The target is a DUF6894 domain-containing protein from Bradyrhizobium, possibly a single domain of it. Its site combines strands and loops rich in acidic residues with a helical face bearing both charged and nonpolar side chains.

Target sequence: MVRYFFDIRDDTGLYADEEGLEFQTQREAEIEATQTLSGLARDLAAHEDRTDVAIEVRTDAGRVFQAALIFEPPTTKE

The binder is an antibody Fv, numbered sequentially along each chain.

Starting design: VH: QVQLVQSGAEVKKPGASVKVSCKASGYTFTENILHWVRQAPGQGLEWMGRIDPDNGDTKYAPRLQDRVTMTRDTSTSTVYMELSSLRSEDTAVYYCARLSRPVLPSSTSMDYWGQGTTVTVSS VL: DVVMTQSPLSLPVTLGQPASISCKSSQSFDSEYYLSAFNWFQQRPGQSPRRLIYKGSTRDSGVPDRFSGSGSGTDFTLKISRVEAEDVGVYYCMQQLKAPLTFGQGTRLEIK

Structure prediction before any mutation:
Amino acid sequence: MVRYFFDIRDDTGLYADEEGLEFQTQREAEIEATQTLSGLARDLAAHEDRTDVAIEVRTDAGRVFQAALIFEPPTTKE
Amino acid sequence: QVQLVQSGAEVKKPGASVKVSCKASGYTFTENILHWVRQAPGQGLEWMGRIDPDNGDTKYAPRLQDRVTMTRDTSTSTVYMELSSLRSEDTAVYYCARLSRPVLPSSTSMDYWGQGTTVTVSS
Amino acid sequence: DVVMTQSPLSLPVTLGQPASISCKSSQSFDSEYYLSAFNWFQQRPGQSPRRLIYKGSTRDSGVPDRFSGSGSGTDFTLKISRVEAEDVGVYYCMQQLKAPLTFGQGTRLEIK
């Protein structure tokens, strides 16, 4: 079991997860992060909000991956 | 165990600058944003800005952005807030804070605040 | 900027009686991402602020159960069921959804 911490980043800052969750594999932590990000995406869509949001996942040894929503406006060629 | 310890009180004249320090301990310094909040005597709380200590990235309150600079020193786990062109209305207690925002259903987290640094601006 | 408006700004209360503080925001905080950005703070005389309530209604660790938060959307309420002498101080709502982070004006609670 390894303890993974799920920090959230948006335009106001990075907010550390101090409690974390234990998983046997990093793939399990990646699924947790992806599921959490899906919920945040649903919330943002309900408010018609285009805020970029990331979940940065770490262990005691350092950062291991991140997942993010990125809203880019379409490029106008004219 | 998390502590934010700020530098001591300062007395300044109008037009001078002040630089307040905030030393962090009990956690991994580069993995948390630090905010600065001030409070004039008898007044409410005003957010000044924040710094990401990992890369030095900053964001400032628009009212203060032309006078405030935030920096950090990762070797000492310390952030600094410098306010220039001081005015009497800058007399306040200045706090550094680590604000939490638990969004995971099972997550809890705590805010941590420095003890405050009194800055007095008087002629 | 997100505007946070508290009422009342001054709240004299008799010991043992309930107290209620309102916060209205220009931004809706009605789902997990948004509610996570809404907080209540207490500042006792001469002390740094401390968080009491986060996510609108969740008490922070070590906060007595006489404190409760309620509300969703734009209207939030902090209640103290029976005011004690140690509750004297100023209470702030705060949002951390959008920069600049903003606080309500504060509600000064005093024992009368």
């Amino acid at each position: 079991m390894v303890r993974y911490f799920f920090d959230i980043r948006d335009d106001t800052g990075l907010y550390a997860d101090e409690e974390g969750l234990e998983f046997q594999t990093q793939r399990e932590a990646e699924i947790e992060a992806t599921q959490t990000l899906s919920g945040l995406a649903r919330d943002l869509a309900a408010h018609e909000d285009r805020t970029d949001v990331a979940i940065e996942v770490r262990t005691d040894a350092g950062r291991v991956f991140q997942a993010a929503l990125i809203f880019e406006p379409p490029t106008t060629k004219e | 165990q998390v502590q934010l310890v700020q530098s001591g009180a300062e007395v300044k004249k109008p037009g001078a600058s002040v630089k307040v320090s905030c030393k962090a301990s009990g956690y991994t310094f580069t993995e948390n944003i630090l905010h600065w909040v001030r409070q004039a005597p008898g007044q409410g709380l005003e957010w000044m800005g924040r710094i990401d200590p990992d890369n030095g990235d900053t964001k400032y309150a628009p009212r203060l952005q032309d006078r405030v600079t935030m920096t950090r020193d990762t070797s000492t786990s310390t952030v600094y807030m410098e306010l220039s062109s001081l005015r009497s209305e800058d007399t306040a207690v200045y706090y550094c804070a680590r604000l939490s925002r638990p969004v995971l259903p099972s997550s809890t987290s705590m805010d941590y605040w420095g003890q405050g640094t009194t800055v007095t601006v008087s002629s | 900027d997100v505007v946070m408006t508290q009422s009342p700004l001054s709240l004299p209360v008799t010991l043992g009686q309930p107290a209620s503080i309102s916060c209205k925001s220009s931004q809706s905080f009605d789902s997990e991402y948004y509610l996570s950005a809404f907080n209540w703070f207490q500042q006792r005389p001469g002390q740094s602020p401390r968080r009491l309530i986060y996510k609108g209604s969740t008490r922070d660790s070590g906060v007595p159960d006489r404190f409760s938060g309620s509300g969703s959307g734009t209207d939030f309420t902090l209640k103290i069921s029976r005011v004690e002498a140690e509750d004297v101080g100023v209470y702030y709502c705060m949002q951390q959804l959008k920069a600049p982070l903003t606080f309500g004006q504060g509600t000064r609670l005093e024992i009368k």

Nothing here is measured: all structures and effects on binding are computed.

## VH M110K and VL Y34R

VH Met110 grazes target Glu18, while VL Tyr34 rests against target Asp43, Leu44 and His47 and hydrogen-bonds to Asp49. In simulations, this mutant binds about as favorably as the starting design, which remains the baseline. Lys110 still grazes Glu18. Arg34 keeps His47 and forms a salt bridge with Asp49, perhaps offsetting the packing it gives up.

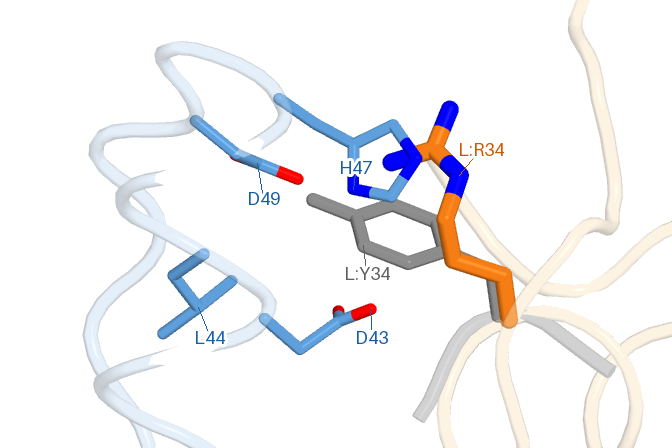
VL Y34R, with the old side chain gray, the new one orange, and target Asp43, Leu44, His47 and Asp49 blue. Throughout, dashed lines are the polar contacts of just the one model drawn; a bond that most other predictions lack is treated as absent in the text.

## VH T30Q and VL K98E

VH Thr30 has no lasting target contact, and VL Lys98 only brushes target Thr12. The short version: likely much worse binding. The mutant cannot be placed reliably, so contacts offer no explanation, though the acidic site may repel the added glutamate.

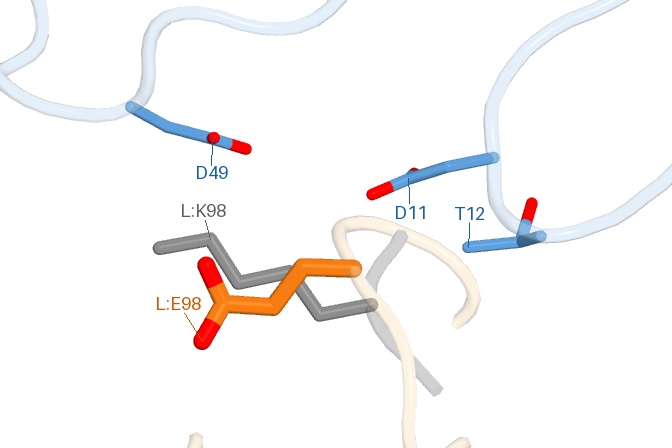
VL K98E with target Asp11, Thr12 and Asp49.

## VL Y33I

VL Tyr33 lies against target Leu40, Asp43, Leu44 and Val53, with a hydrogen bond to Asp10 and a backbone hydrogen bond to Asp43. The swap likely disfavors complex formation. No dependable structure emerges, but isoleucine plausibly lacks the reach and hydroxyl needed to link the helix with Asp10.

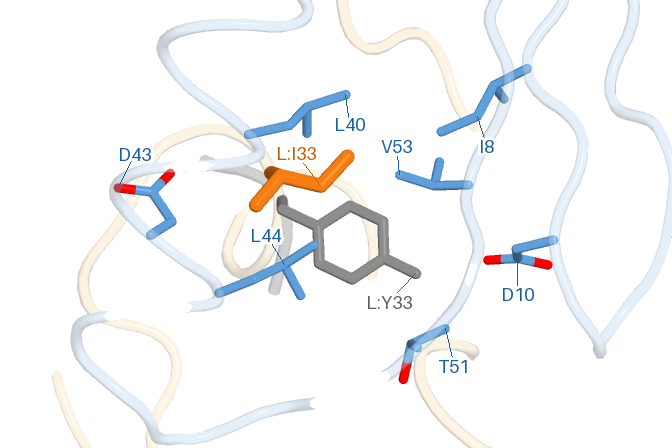
VL Y33I with target Asp10, Leu40, Asp43, Leu44 and Val53.

## VH R98Y and VL Y33N

VH Arg98 forms a salt bridge with target Glu18, and VL Tyr33 spans the target's helix and Asp10. Following these swaps, predicted binding is impaired. The new geometry is uncertain; losing the charge pair, the aromatic ring or both could be responsible.

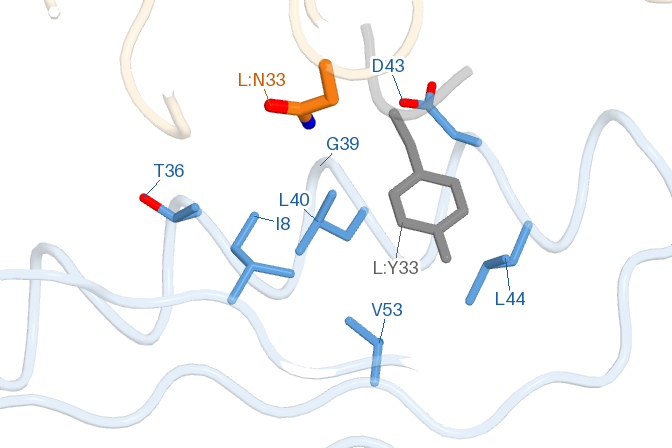
VL Y33N with target Ile8, Leu40, Asp43 and Leu44.

## VH T108N and VL S31R

VH Thr108 hydrogen-bonds to target Glu19, while VL Ser31 touches and hydrogen-bonds to target Asp43. The computed verdict is a gain, and both swaps enter the baseline.

Asn108 makes a backbone hydrogen bond to Glu19. Arg31 lies along target Asp43 and Ala46 and forms a salt bridge with Asp43, which may outweigh repulsion from target Arg42 nearby. This mutant alone cannot apportion the credit.

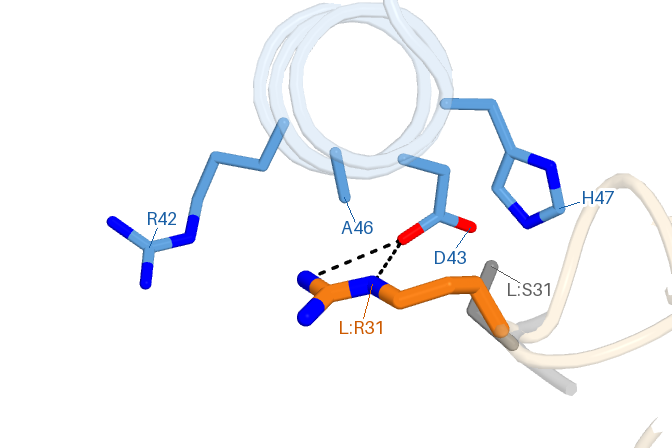
VL S31R with target Arg42, Asp43, Ala46 and His47.

## VH E31Y

VH Glu31 leans on target Arg58 and pairs with its charge. In simulations, the mutant binds about as well as the baseline, which stands. Tyr31 keeps the packing without the salt bridge, suggesting that this charge pair is replaceable.

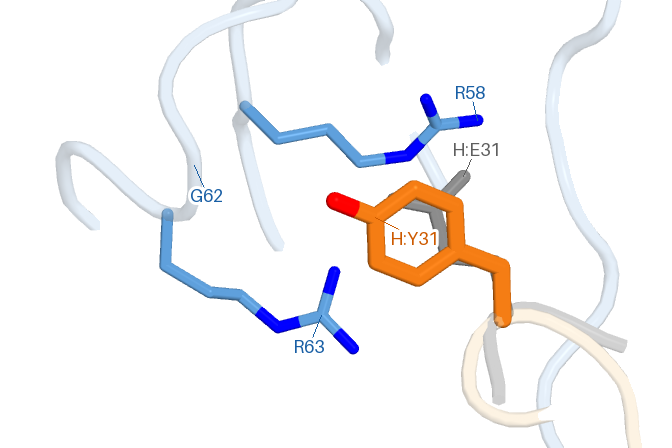
VH E31Y with target Arg58, Gly62 and Arg63.

## VL L97F

VL Leu97 makes only glancing contact with target Asp11 and Thr12. In brief, binding is likely far worse. Phe97 also skims target Asp10 and Asp49 but settles against nothing. These modest changes do not explain so large a loss, although a bulky ring may fit poorly among carboxylates.

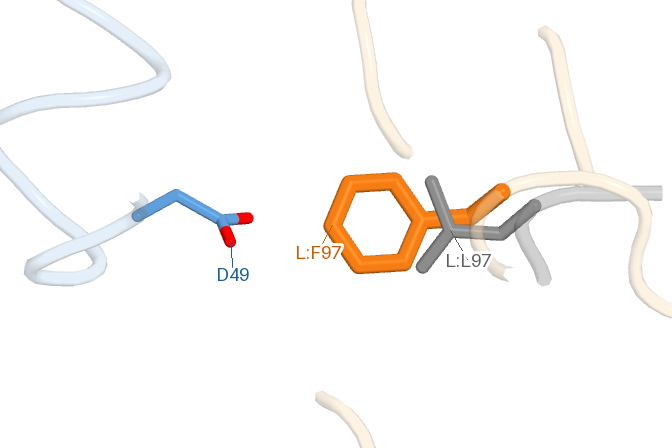
VL L97F with target Asp49.

## VL R31Y

VL Arg31 touches target Ala46 and forms a salt bridge with Asp43, close to Arg42. Tyrosine here likely disfavors complex formation. Its ring covers target Asp43, Ala46 and His47, but that packing apparently cannot replace the charge pair.

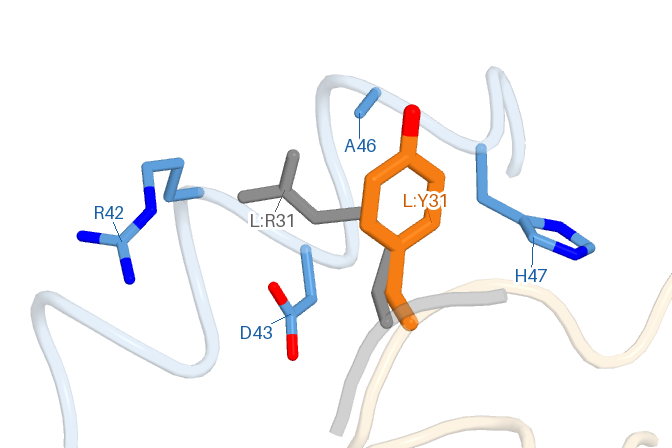
VL R31Y with target Arg42, Asp43, Ala46 and His47.

## VH I33D

VH Ile33 sits against target Gly13 and Leu14. Following the swap, the modelled complex shows improved binding, and Asp33 joins the baseline.

Aspartate keeps both contacts and hydrogen-bonds to the Leu14 backbone through its side chain and its own backbone. VH Asn32 now meets target Ala16, and VH Arg50 meets target Thr12 and Gly13. A polar partner probably suits this strand's available backbone, outweighing lost contacts of VH Asp54 with target Arg63 and VL Tyr33 with target Val53.

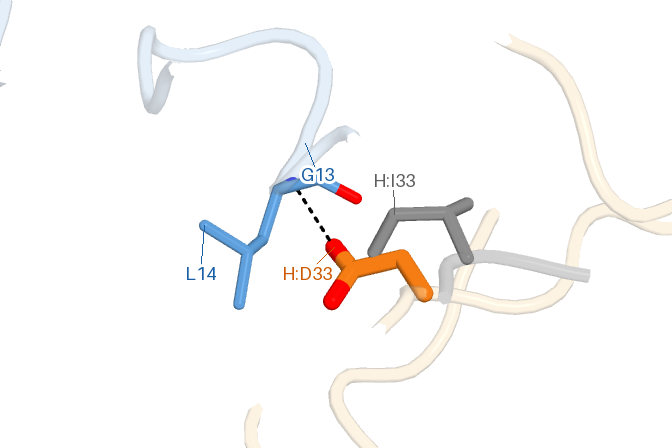
VH I33D with target Gly13 and Leu14.

## VH S109T

VH Ser109 nestles against target Glu18 and hydrogen-bonds to its backbone. The predicted verdict is a loss. Thr109 holds no stable contact, and the backbone pairing of VH Asp33 with target Leu14 disappears, along with packing at target Ala16 and Ile8. The extra methyl may displace the surrounding loops.

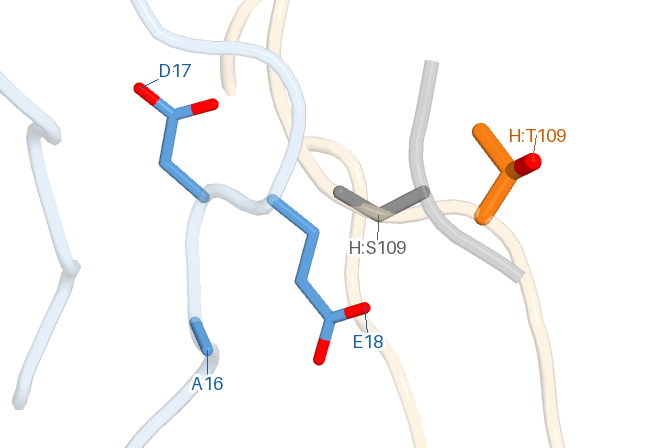
VH S109T with target Ala16, Asp17 and Glu18.

## VH S109A

This swap removes the hydroxyl through which VH Ser109 bonds to target Glu18. Simulated binding is about as favorable as the baseline's, and serine stays. Alanine also loses touch with the target but leaves other contacts intact. Threonine's penalty therefore seems to come from bulk or branching, with the hydrogen bond dispensable.

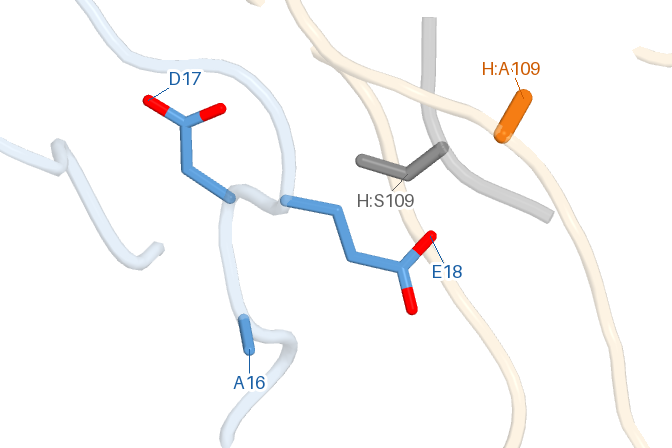
VH S109A with target Ala16, Asp17 and Glu18.

## VH N108T

VH Asn108, now resting against target Glu19, reverts to its starting identity. The short version: likely no change, so asparagine stays. Thr108 makes a backbone hydrogen bond to Glu19. Since either residue serves, VL S31R probably supplied the earlier paired gain.

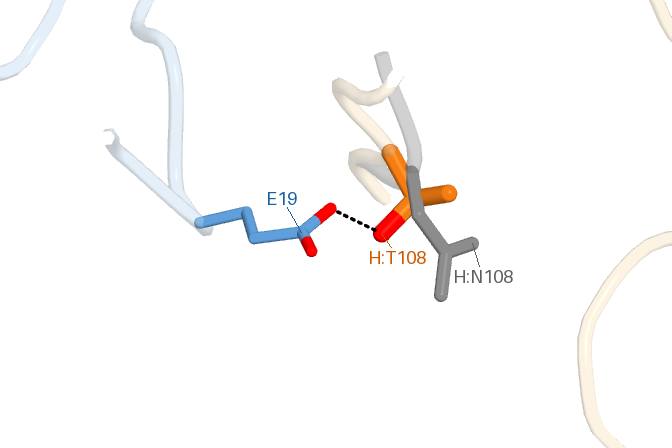
VH N108T with target Glu19.

## VH R50Q and VL R31D

VH Arg50 hydrogen-bonds to the backbone of target Asp11 and covers Thr12 and Gly13; VL Arg31 pairs with target Asp43. Together the swaps likely disfavor complex formation strongly. Gln50 has only a hydrogen bond to the Thr12 backbone, while Asp31 confronts Asp43 with a like charge. Removing two positive charges from an acidic interface is plausibly costly, though neither swap is isolated.

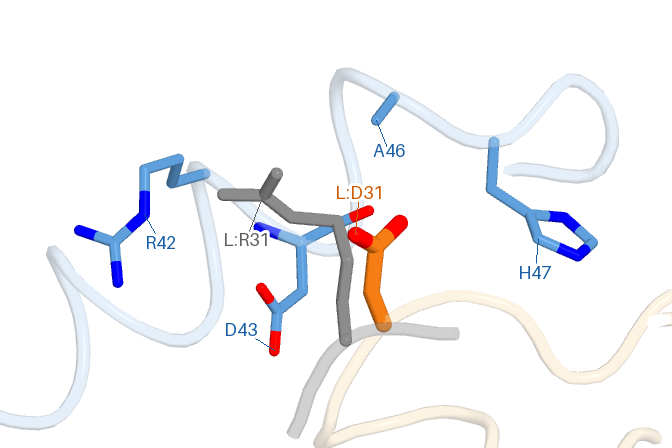
VL R31D with target Arg42, Asp43, Ala46 and His47.

## VH S109K and VL Y34T

VH Ser109 bonds to target Glu18, and VL Tyr34 contacts target Asp43, Leu44, His47 and Asp49. After these swaps, the complex shows weaker computed binding. Neither newcomer engages the target steadily, and VH Asp33 loses its backbone pairing with target Leu14 while gaining a salt bridge to Arg9. Lysine may be too large, threonine too short, or both.

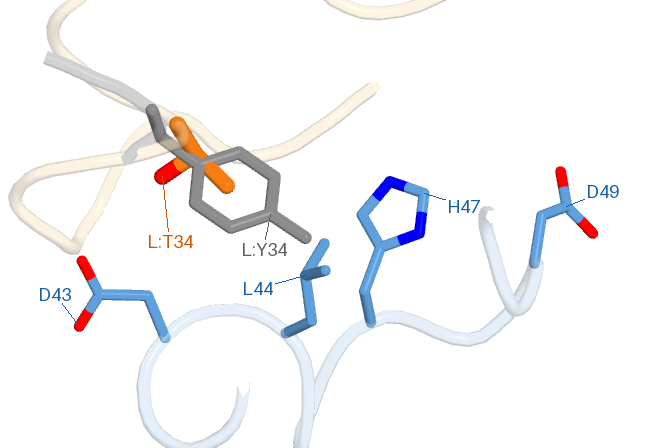
VL Y34T with target Asp43, Leu44, His47 and Asp49.

## VH D33M and VH H35W

VH Asp33 hydrogen-bonds to the backbone of target Leu14, while VH His35 lightly touches target Thr12 and Tyr15. The modelled verdict is a loss. Met33 still lies against target Gly13 and Leu14, and Trp35 against Tyr15, but the Leu14 hydrogen bonds vanish. This fits a polar preference at VH 33, although tryptophan's bulk may contribute.

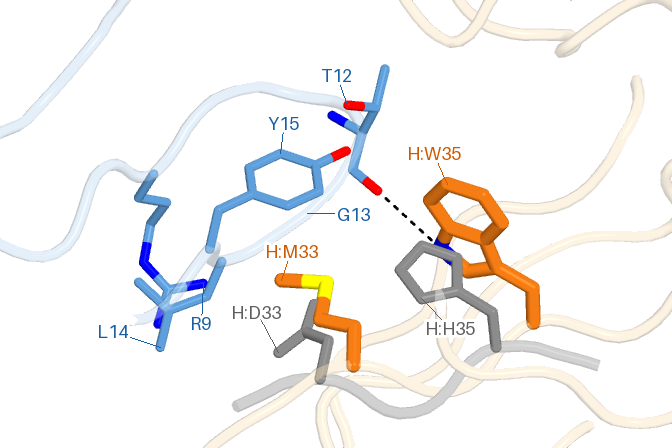
VH D33M and H35W with target Thr12, Gly13, Leu14 and Tyr15.

## VH L99I and VH S107D

VH Leu99 presses against target Tyr15, and VH Ser107 brushes target Glu19. The pair likely hinders complex formation. Ile99 scarcely reaches Tyr15, and Asp107 remains at the fringe of Glu19. Poorer packing or the added negative charge could account for the result.

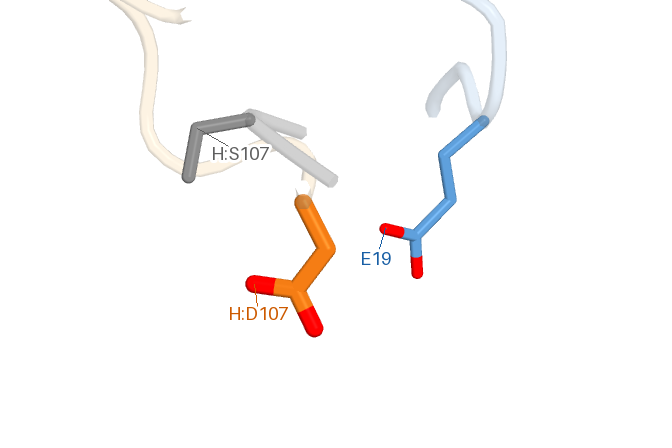
VH S107D with target Glu19.

## The resulting interface

The best design carries VH I33D, VH T108N and VL S31R. It is predicted to bind far better than the start, with moderate confidence in the modelled interface.

Final design: VH: QVQLVQSGAEVKKPGASVKVSCKASGYTFTENDLHWVRQAPGQGLEWMGRIDPDNGDTKYAPRLQDRVTMTRDTSTSTVYMELSSLRSEDTAVYYCARLSRPVLPSSNSMDYWGQGTTVTVSS VL: DVVMTQSPLSLPVTLGQPASISCKSSQSFDREYYLSAFNWFQQRPGQSPRRLIYKGSTRDSGVPDRFSGSGSGTDFTLKISRVEAEDVGVYYCMQQLKAPLTFGQGTRLEIK

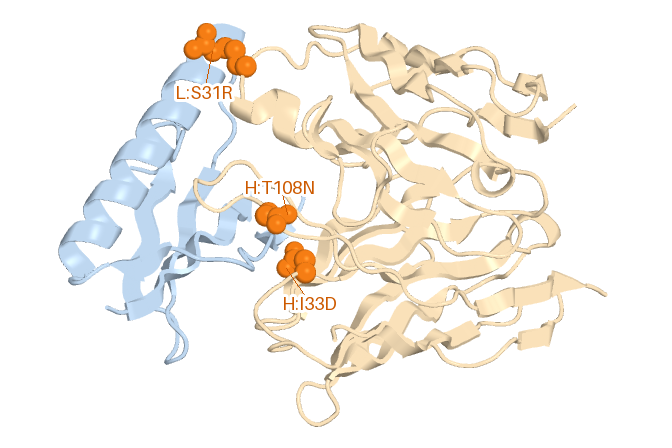
The whole final complex, with the target pale blue, the binder pale orange and side chains that differ from the start as orange spheres.

Along the target's helix, the predictions favor arginine at VL 31 to pair with target Asp43, and tyrosine at VL 33 to cover target Leu40 and Leu44 while reaching Asp10. VL 34 appears to suit a long side chain that can bond to target Asp49, such as tyrosine or arginine.

Along the strands and loops, they favor aspartate at VH 33, facing the backbone of target Leu14, and a small residue, serine or alanine, at VH 109. The best design also retains VH Arg50, Arg98 and Arg101 against target Asp11, Glu18 and Asp10 respectively, and nonpolar VH Leu99, Val103 and Leu104 against target Tyr15, Ile8 and Phe6, though none of these is varied alone. VH 31 and VH 108 tolerate the alternatives tried.

The predictions argue against added bulk at VL 97 or VH 109 and against removing the ring at VL 33. Less directly, through paired swaps, they also discourage giving up positive charges or placing new carboxylates beside the target's own.